The starting design is an 81-residue minibinder directed against the abortive infection protein AbiGI from the Terrabacteria group. The target sequence may represent just one domain.

Target: MNQDKIRKIIKQNNGIITAKELSYNKIDSWYLTNMLQKGELERVARGIYFDPNFDNYDELYFFQLQNKACIYSYHSALYLHRLTDRLPFINEVTVKQGYNAWRIKDSAIVHQVKKEWYELGKVEIKTYMGNLVCAYDMERTICDLVRDRKNQDTEIFSKTWNLYIKKDSKDIWKLRAYAKEFGIAQQIEEILEVIVHE

Starting binder: MKVKLDKVFETLKEFKSWAKKFLVDNGLIEESDSVIGIASPPDNLSKPSYSVKVLSKGKRFYFIVNKKDNGLDIEIKEIKQ

Co-folded model of the target and the binder:
Amino acid sequence: MNQDKIRKIIKQNNGIITAKELSYNKIDSWYLTNMLQKGELERVARGIYFDPNFDNYDELYFFQLQNKACIYSYHSALYLHRLTDRLPFINEVTVKQGYNAWRIKDSAIVHQVKKEWYELGKVEIKTYMGNLVCAYDMERTICDLVRDRKNQDTEIFSKTWNLYIKKDSKDIWKLRAYAKEFGIAQQIEEILEVIVHE
Amino acid sequence: MKVKLDKVFETLKEFKSWAKKFLVDNGLIEESDSVIGIASPPDNLSKPSYSVKVLSKGKRFYFIVNKKDNGLDIEIKEIKQ
Repeated sequence: MNQDKIRKIIKQNNGIITAKELSYNKIDSWYLTNMLQKGELERVARGIYFDPNFDNYDELYFFQLQNKACIYSYHSALYLHRLTDRLPFINEVTVKQGYNAWRIKDSAIVHQVKKEWYELGKVEIKTYMGNLVCAYDMERTICDLVRDRKNQDTEIFSKTWNLYIKKDSKDIWKLRAYAKEFGIAQQIEEILEVIVHE
Repeated sequence: MKVKLDKVFETLKEFKSWAKKFLVDNGLIEESDSVIGIASPPDNLSKPSYSVKVLSKGKRFYFIVNKKDNGLDIEIKEIKQ
């Protein structure tokens, strides 16, 4: 039966089925509509559906599929880089100044930056579920936190720096280059002087 | 909202089943609603403290779980969307 076919595809894909897979398997789209209406599937992006009985819901991946201009930053970037073990209460993203963030203002913390800063330090990184998302690199993320230091929890800020300095993949030269671009070079050097001598 | 439990959860599925019943019993979702759980850290409910986001029909709930000698202390926050 076509519904059994759909269930097998979902199981093979760890809870995900796409409209392309239905079309390839010549399965009538009304089966999808019926499963959505019954709550057996949830639409997580255009043409992408998730079975809520699976435990691998990838919120960071699905959110960015629907909001491609949003770059994960601040605590969401820290989470993606393993510089914290706390899933943020709400997604934290950066967009260009002038972006209409009205649709996401209640579902994300949105930072707006001038276009020159928007492009600086973008990388692709895997979520815990193995999907690629766009986020700022570790060094850009550190700079964002330093720029916003007064709003950061002191204990979390300190732990982040201690984890960063222990990473083999850290790039202090790149950190300094970003710090110069953001006008925070002195603040970064003061922190590095303390942490290096520990 | 705060709850004390005399048990612990070993899996996200166990947590989701409990969380759904809790949310239904408190009139926050309906029995026919599905729930999605996102643990932090992922699939690691053995830590002394962890959190789970529970998503249901556009509603979001954040469960903060602390293990105690007598079970769990859980704080629940609803995120309005």

The binder lays its strands across a surface made mostly of target loops, including Tyr57 and the stretch from Asp85 to Phe89, while its first helix meets target Pro52 and Asp55. All structures and changes in binding described here are computed, not measured. Each mutant is compared with the baseline, the best design so far.

## Mutant 1: Lys77Val

Binder Lys77, in strand 5, rests against target Phe89. Assuming the binder acquires Lys77Val, the complex is predicted to be about as stable as before. Valine makes no steady contact, which suggests that the lysine contributes little. The baseline stays.

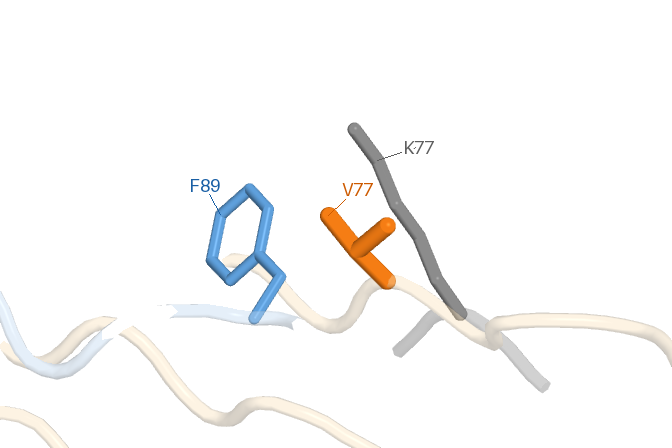
Lys77Val beside target Phe89, with the old side chain gray, the new one orange and target residues blue. In every panel, a dashed line is a polar contact in that particular model; the text goes by what most predictions agree on, which may be fewer bonds.

## Mutant 2: Ser49Ala

Binder Ser49, in strand 3, hydrogen-bonds to target Arg86. The modelled interface after Ser49Ala is less stable, and no reliable pose emerges. Alanine lacks the hydroxyl, so losing that bond is a possible cause. The edit is dropped.

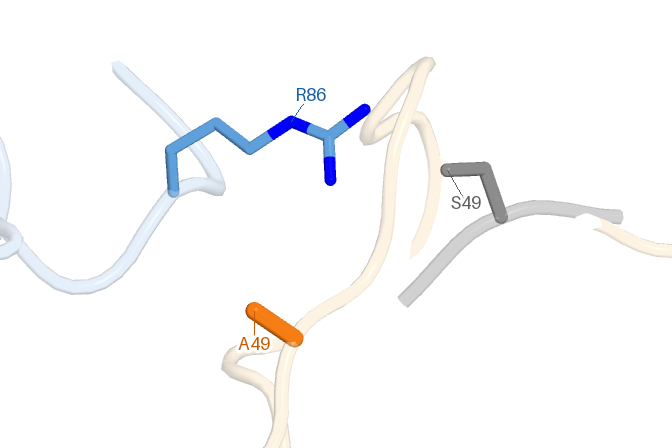
Ser49Ala near target Arg86, with the mutant laid onto the baseline pose.

## Mutant 3: Ser40His + Ser51Gln

Binder Ser40, in strand 2, touches target Leu87 and hydrogen-bonds to the backbone of Asp85 and Leu87. Binder Ser51, in strand 3, has no steady partner. In terms of predicted binding, Ser40His + Ser51Gln is a large improvement over the baseline.

His40 lies against target Tyr79, Leu87 and Tyr128, while Gln51 touches Leu87 and takes over the backbone bonds. The pair seems to add a ring among aromatic neighbours without leaving the loop's backbone unpaired, though neither edit can be credited alone. Both enter the baseline.

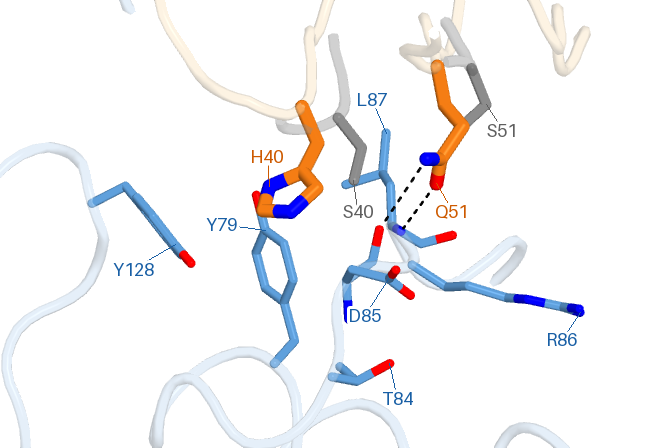
Ser40His + Ser51Gln with target Tyr79, Asp85, Leu87 and Tyr128.

## Mutant 4: Ile38Asn

Binder Ile38, in strand 2, sits against target Tyr57, Glu59 and Leu87. Should Ile38Asn be adopted, the target is expected to be held more weakly.

Asparagine only grazes these residues and Asn56. Binder Ala39 gains a backbone hydrogen bond to target Asn56, but binder Lys16 loses its bond to Pro52 and Leu55 leaves Tyr57. A polar amide probably suits this largely hydrophobic patch poorly. Ile38 stays.

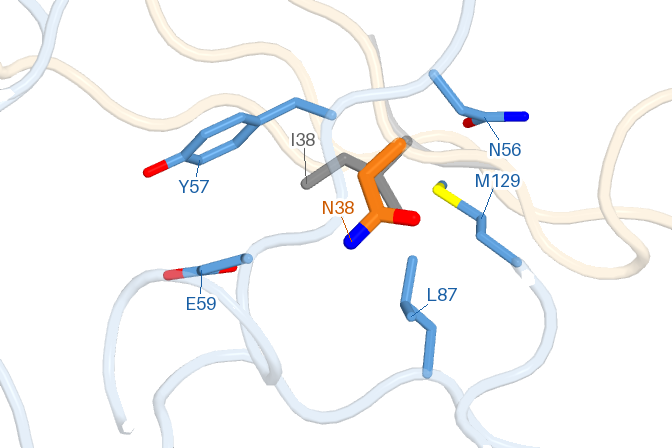
Ile38Asn among target Asn56, Tyr57, Glu59 and Leu87.

## Mutant 5: Ile36Ala

Binder Ile36, also in strand 2, contacts target Phe50, Pro52 and Tyr57. With Ile36Ala, the complex is predicted to be less stable. Alanine reaches only Tyr57, and binder Lys16 again loses its bond to the Pro52 backbone. A methyl group is probably too small to cover these rings, and the baseline keeps isoleucine.

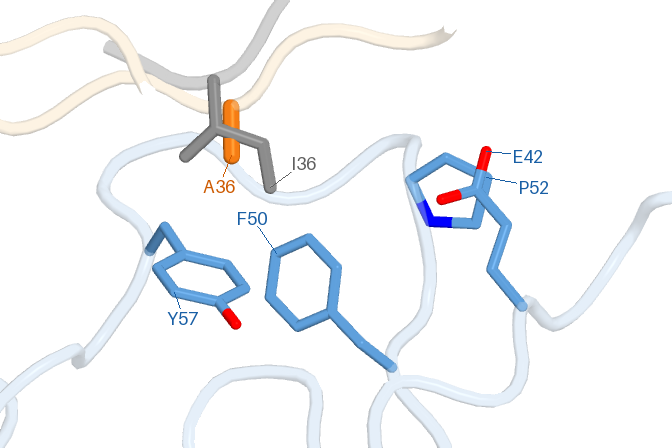
Ile36Ala with target Glu42, Phe50, Pro52 and Tyr57.

## Mutant 6: Leu12Asp + Val35Ile

Binder Leu12, in helix 1, leans on target Asp55, and binder Val35, in a loop, brushes Pro52. The modelled interface after Leu12Asp + Val35Ile is much less stable.

The pose shifts. Asp12 forms a salt bridge with target Arg82, and Ile35 skims Asp55, Tyr57, Tyr128 and Met129. Binder Ile36 and Ile38 find other partners but lose target Phe50 and Tyr57, respectively. Repulsion between Asp12 and target Asp55 could drive the shift, although the edits are not tested separately. Neither is kept.

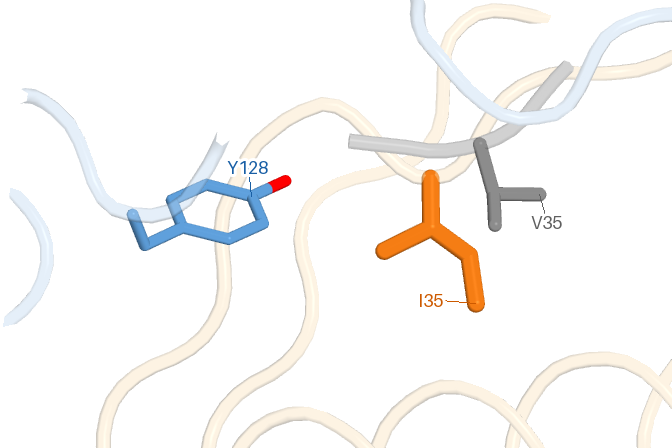
Val35Ile near target Tyr128, with the old binder laid onto the new pose.

## Mutant 7: Gly37Thr

Binder Gly37, in strand 2, makes only glancing contact with target Asp55. In terms of predicted binding, Gly37Thr is neither a clear gain nor a clear loss.

Thr37 hydrogen-bonds to the backbone of target Asp55 and pairs backbone to backbone with Tyr57, while binder Leu12 and Ala39 gain contacts with Asn56. The new bonds may merely replace bonds to water. Glycine remains.

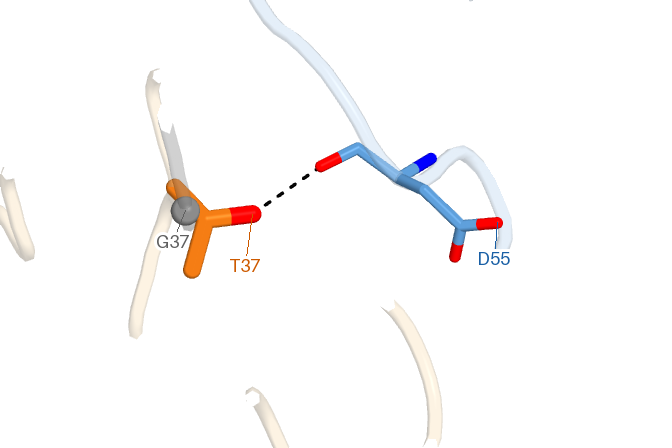
Gly37Thr beside target Asp55.

## Mutant 8: Ile38Val

The baseline still has Ile38 against target Tyr57, Glu59 and Leu87. Should Ile38Val be adopted, the target is expected to be held about equally tightly. Valine touches Tyr57 and Leu87 only lightly, yet is tolerated where asparagine is not, so nonpolar character appears to matter more than exact size. The baseline is unchanged.

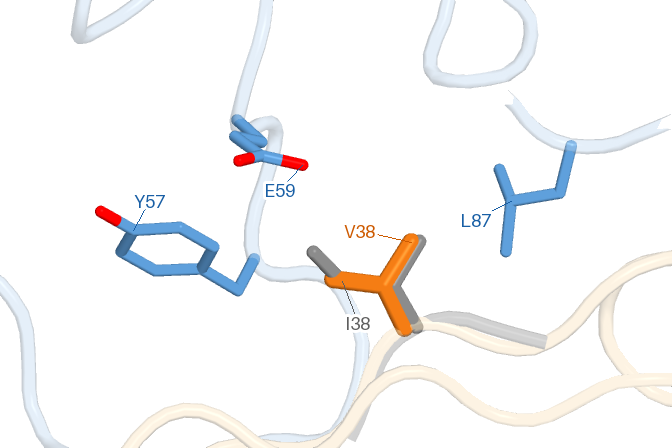
Ile38Val with target Tyr57, Glu59 and Leu87.

## Mutant 9: Arg60Glu + Lys77Ser

Binder Arg60, in strand 4, forms a salt bridge with target Glu59, and binder Lys77 now just grazes Phe89. Assuming the binder acquires Arg60Glu + Lys77Ser, the complex is predicted to be much less stable.

The binder cannot be placed with confidence. Turning attraction to Glu59 into repulsion is the likelier cause, since position 77 tolerates valine, but a role for the serine cannot be excluded. Both edits are discarded.

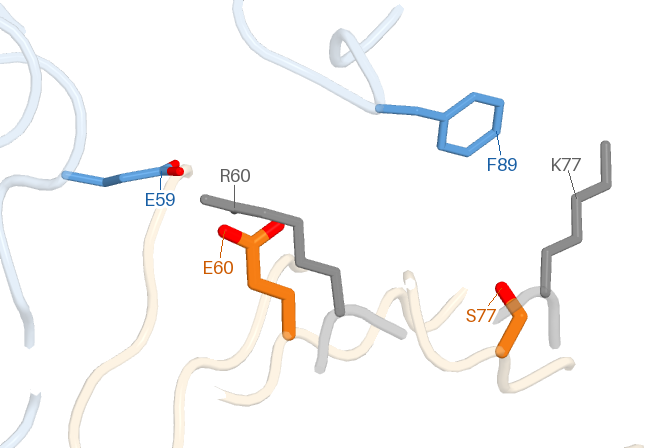
Arg60Glu + Lys77Ser with target Glu59 and Phe89.

## Mutant 10: Lys53Ser

Binder Lys53, in strand 3, forms a salt bridge with target Glu59, lies along Phe89 and hydrogen-bonds to the backbone of Pro88 and Phe89. The modelled interface after Lys53Ser is much less stable, with no trustworthy pose. Serine presumably lacks both the reach and the charge to link these partners. Lys53 stays.

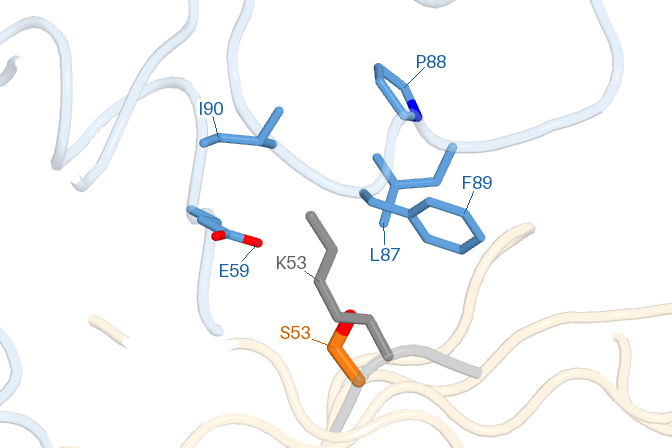
Lys53Ser with target Glu59, Pro88 and Phe89.

## Mutant 11: Lys77Leu

Binder Lys77 still sits at the fringe of target Phe89. In terms of predicted binding, Lys77Leu is an improvement over the baseline.

Leucine touches Phe89 just as lightly, although binder Gln81 gains contact with target Ile90. The contacts at position 77 do not explain why leucine helps when valine does not, and the effect may be indirect. Leu77 is carried forward.

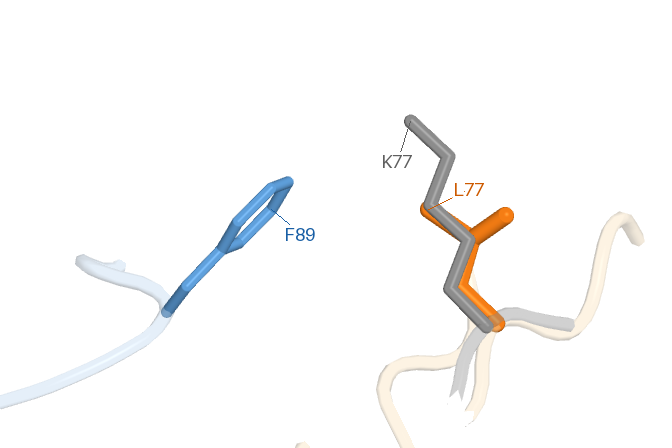
Lys77Leu beside target Phe89.

## Mutant 12: Gln81Ile

Gln81, the binder's last residue, touches target Ile90 and Asp106 and hydrogen-bonds to the backbone of Lys105. Should Gln81Ile be adopted, the target is expected to be held more tightly.

Isoleucine gives up the hydrogen bond but nestles against Ile90, Asp106, Ser107 and Ala108. Broader packing probably outweighs a polar bond at the edge of the interface. Ile81 joins the baseline.

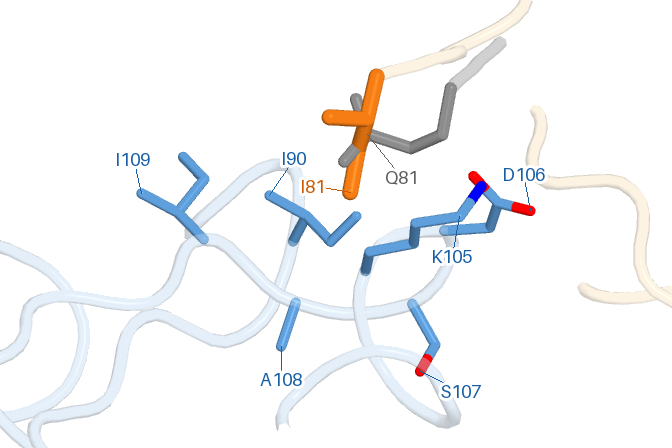
Gln81Ile with target Ile90 and the stretch from Lys105 to Ile109.

## Mutant 13: Leu45Asn

Binder Leu45 lies in a loop and has no steady contact with the target. With Leu45Asn, the complex is predicted to be much less stable, and its arrangement becomes uncertain. No direct contact accounts for this; leucine may help shape the loop that presents binder Pro42 to target Tyr128. The edit is dropped.

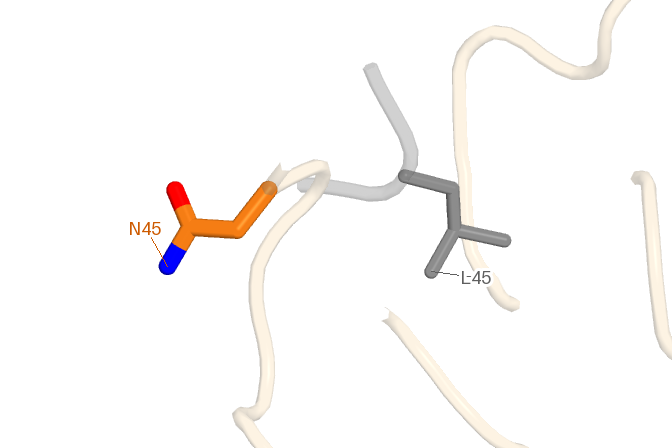
Leu45Asn laid onto the baseline pose, with no target residue close enough to draw.

## Mutant 14: Tyr62Leu

Binder Tyr62, in strand 4, contacts target Leu87 and Phe89 and hydrogen-bonds to the Leu87 backbone. The modelled interface after Tyr62Leu is much less stable. Leucine retains only the Phe89 contact, which suggests that hydrophobicity alone cannot replace tyrosine's ring and hydroxyl. Tyr62 stays.

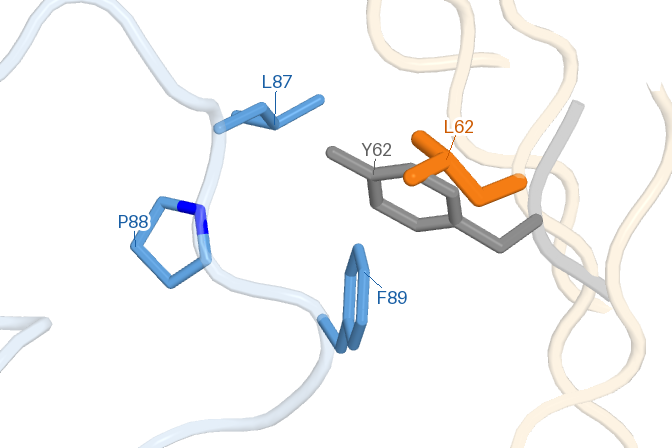
Tyr62Leu with target Leu87, Pro88 and Phe89.

## Mutant 15: Gly37Met + Lys68Ile

Binder Gly37 now brushes target Tyr57, while binder Lys68, in strand 4, has no steady partner. In terms of predicted binding, Gly37Met + Lys68Ile is a large step backward.

Neither new residue engages the target. Binder Gln51 and Arg60 gain contacts, but Leu12 loses target Asp55, Ile38 loses Leu87 and Pro42 loses Tyr128. The binder's seating seems disturbed, though either edit could be responsible. Neither is kept.

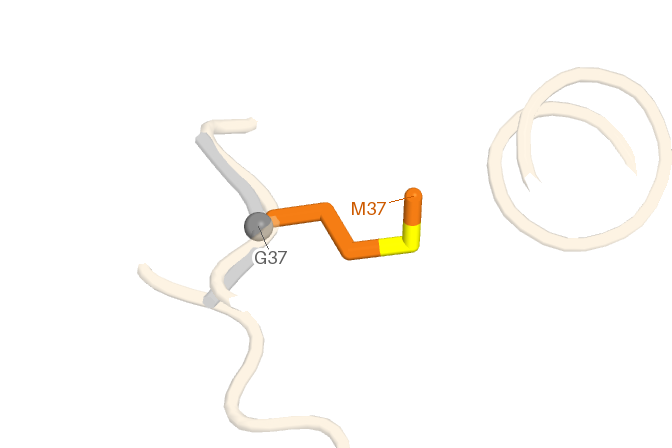
Gly37Met, with no target residue close enough to draw.

## Mutant 16: Ile79Arg

Binder Ile79, in strand 5, rests on target Phe89. Should Ile79Arg be adopted, the target is expected to be held more weakly. Arginine only skims the ring, and a bond gained between binder Gln51 and the target Asp85 backbone evidently does not compensate. A compact nonpolar side chain probably covers Phe89 better, and Ile79 remains.

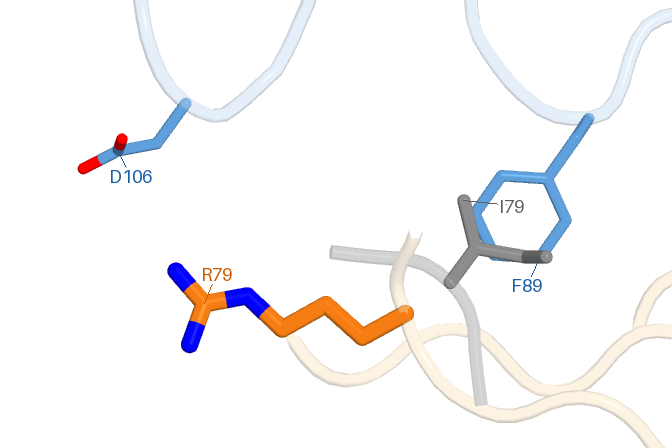
Ile79Arg with target Phe89 and Asp106.

## What the target wants

The best design is mutant 12, which carries Ser40His + Ser51Gln + Lys77Leu + Gln81Ile. It is predicted to bind far better than the starting design, with a confidently modelled interface.

Final binder: MKVKLDKVFETLKEFKSWAKKFLVDNGLIEESDSVIGIAHPPDNLSKPSYQVKVLSKGKRFYFIVNKKDNGLDIEILEIKI

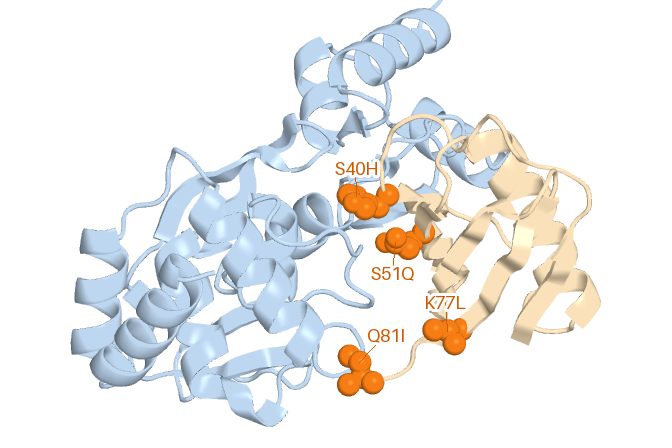
The final complex, with the target pale blue, the binder pale orange and the side chains changed from the start as orange spheres.

The predictions favor a binder that grips the target loop around Leu87 and Phe89 through both side chains and backbone. Binder Gln51, Lys53 and Tyr62 supply the backbone hydrogen bonds, and His40, introduced together with Gln51, supplies a ring against target Tyr79 and Tyr128. Positive charges at binder positions 53 and 60 meet target Glu59.

Around this centre, the predictions favor nonpolar binder side chains: isoleucine at 36 and isoleucine or valine at 38 near target Tyr57, leucine at 77 and isoleucine at 79 near Phe89, and isoleucine at 81 near Ile90. They also favor retaining Ser49 and Leu45, although neither makes a steady contact in the final complex.

They disfavor shortening Ile36, Lys53 or Tyr62, and placing asparagine at 38 or arginine at 79. Acidic residues facing target Asp55 or Glu59 also look best avoided, though that evidence comes only from paired edits.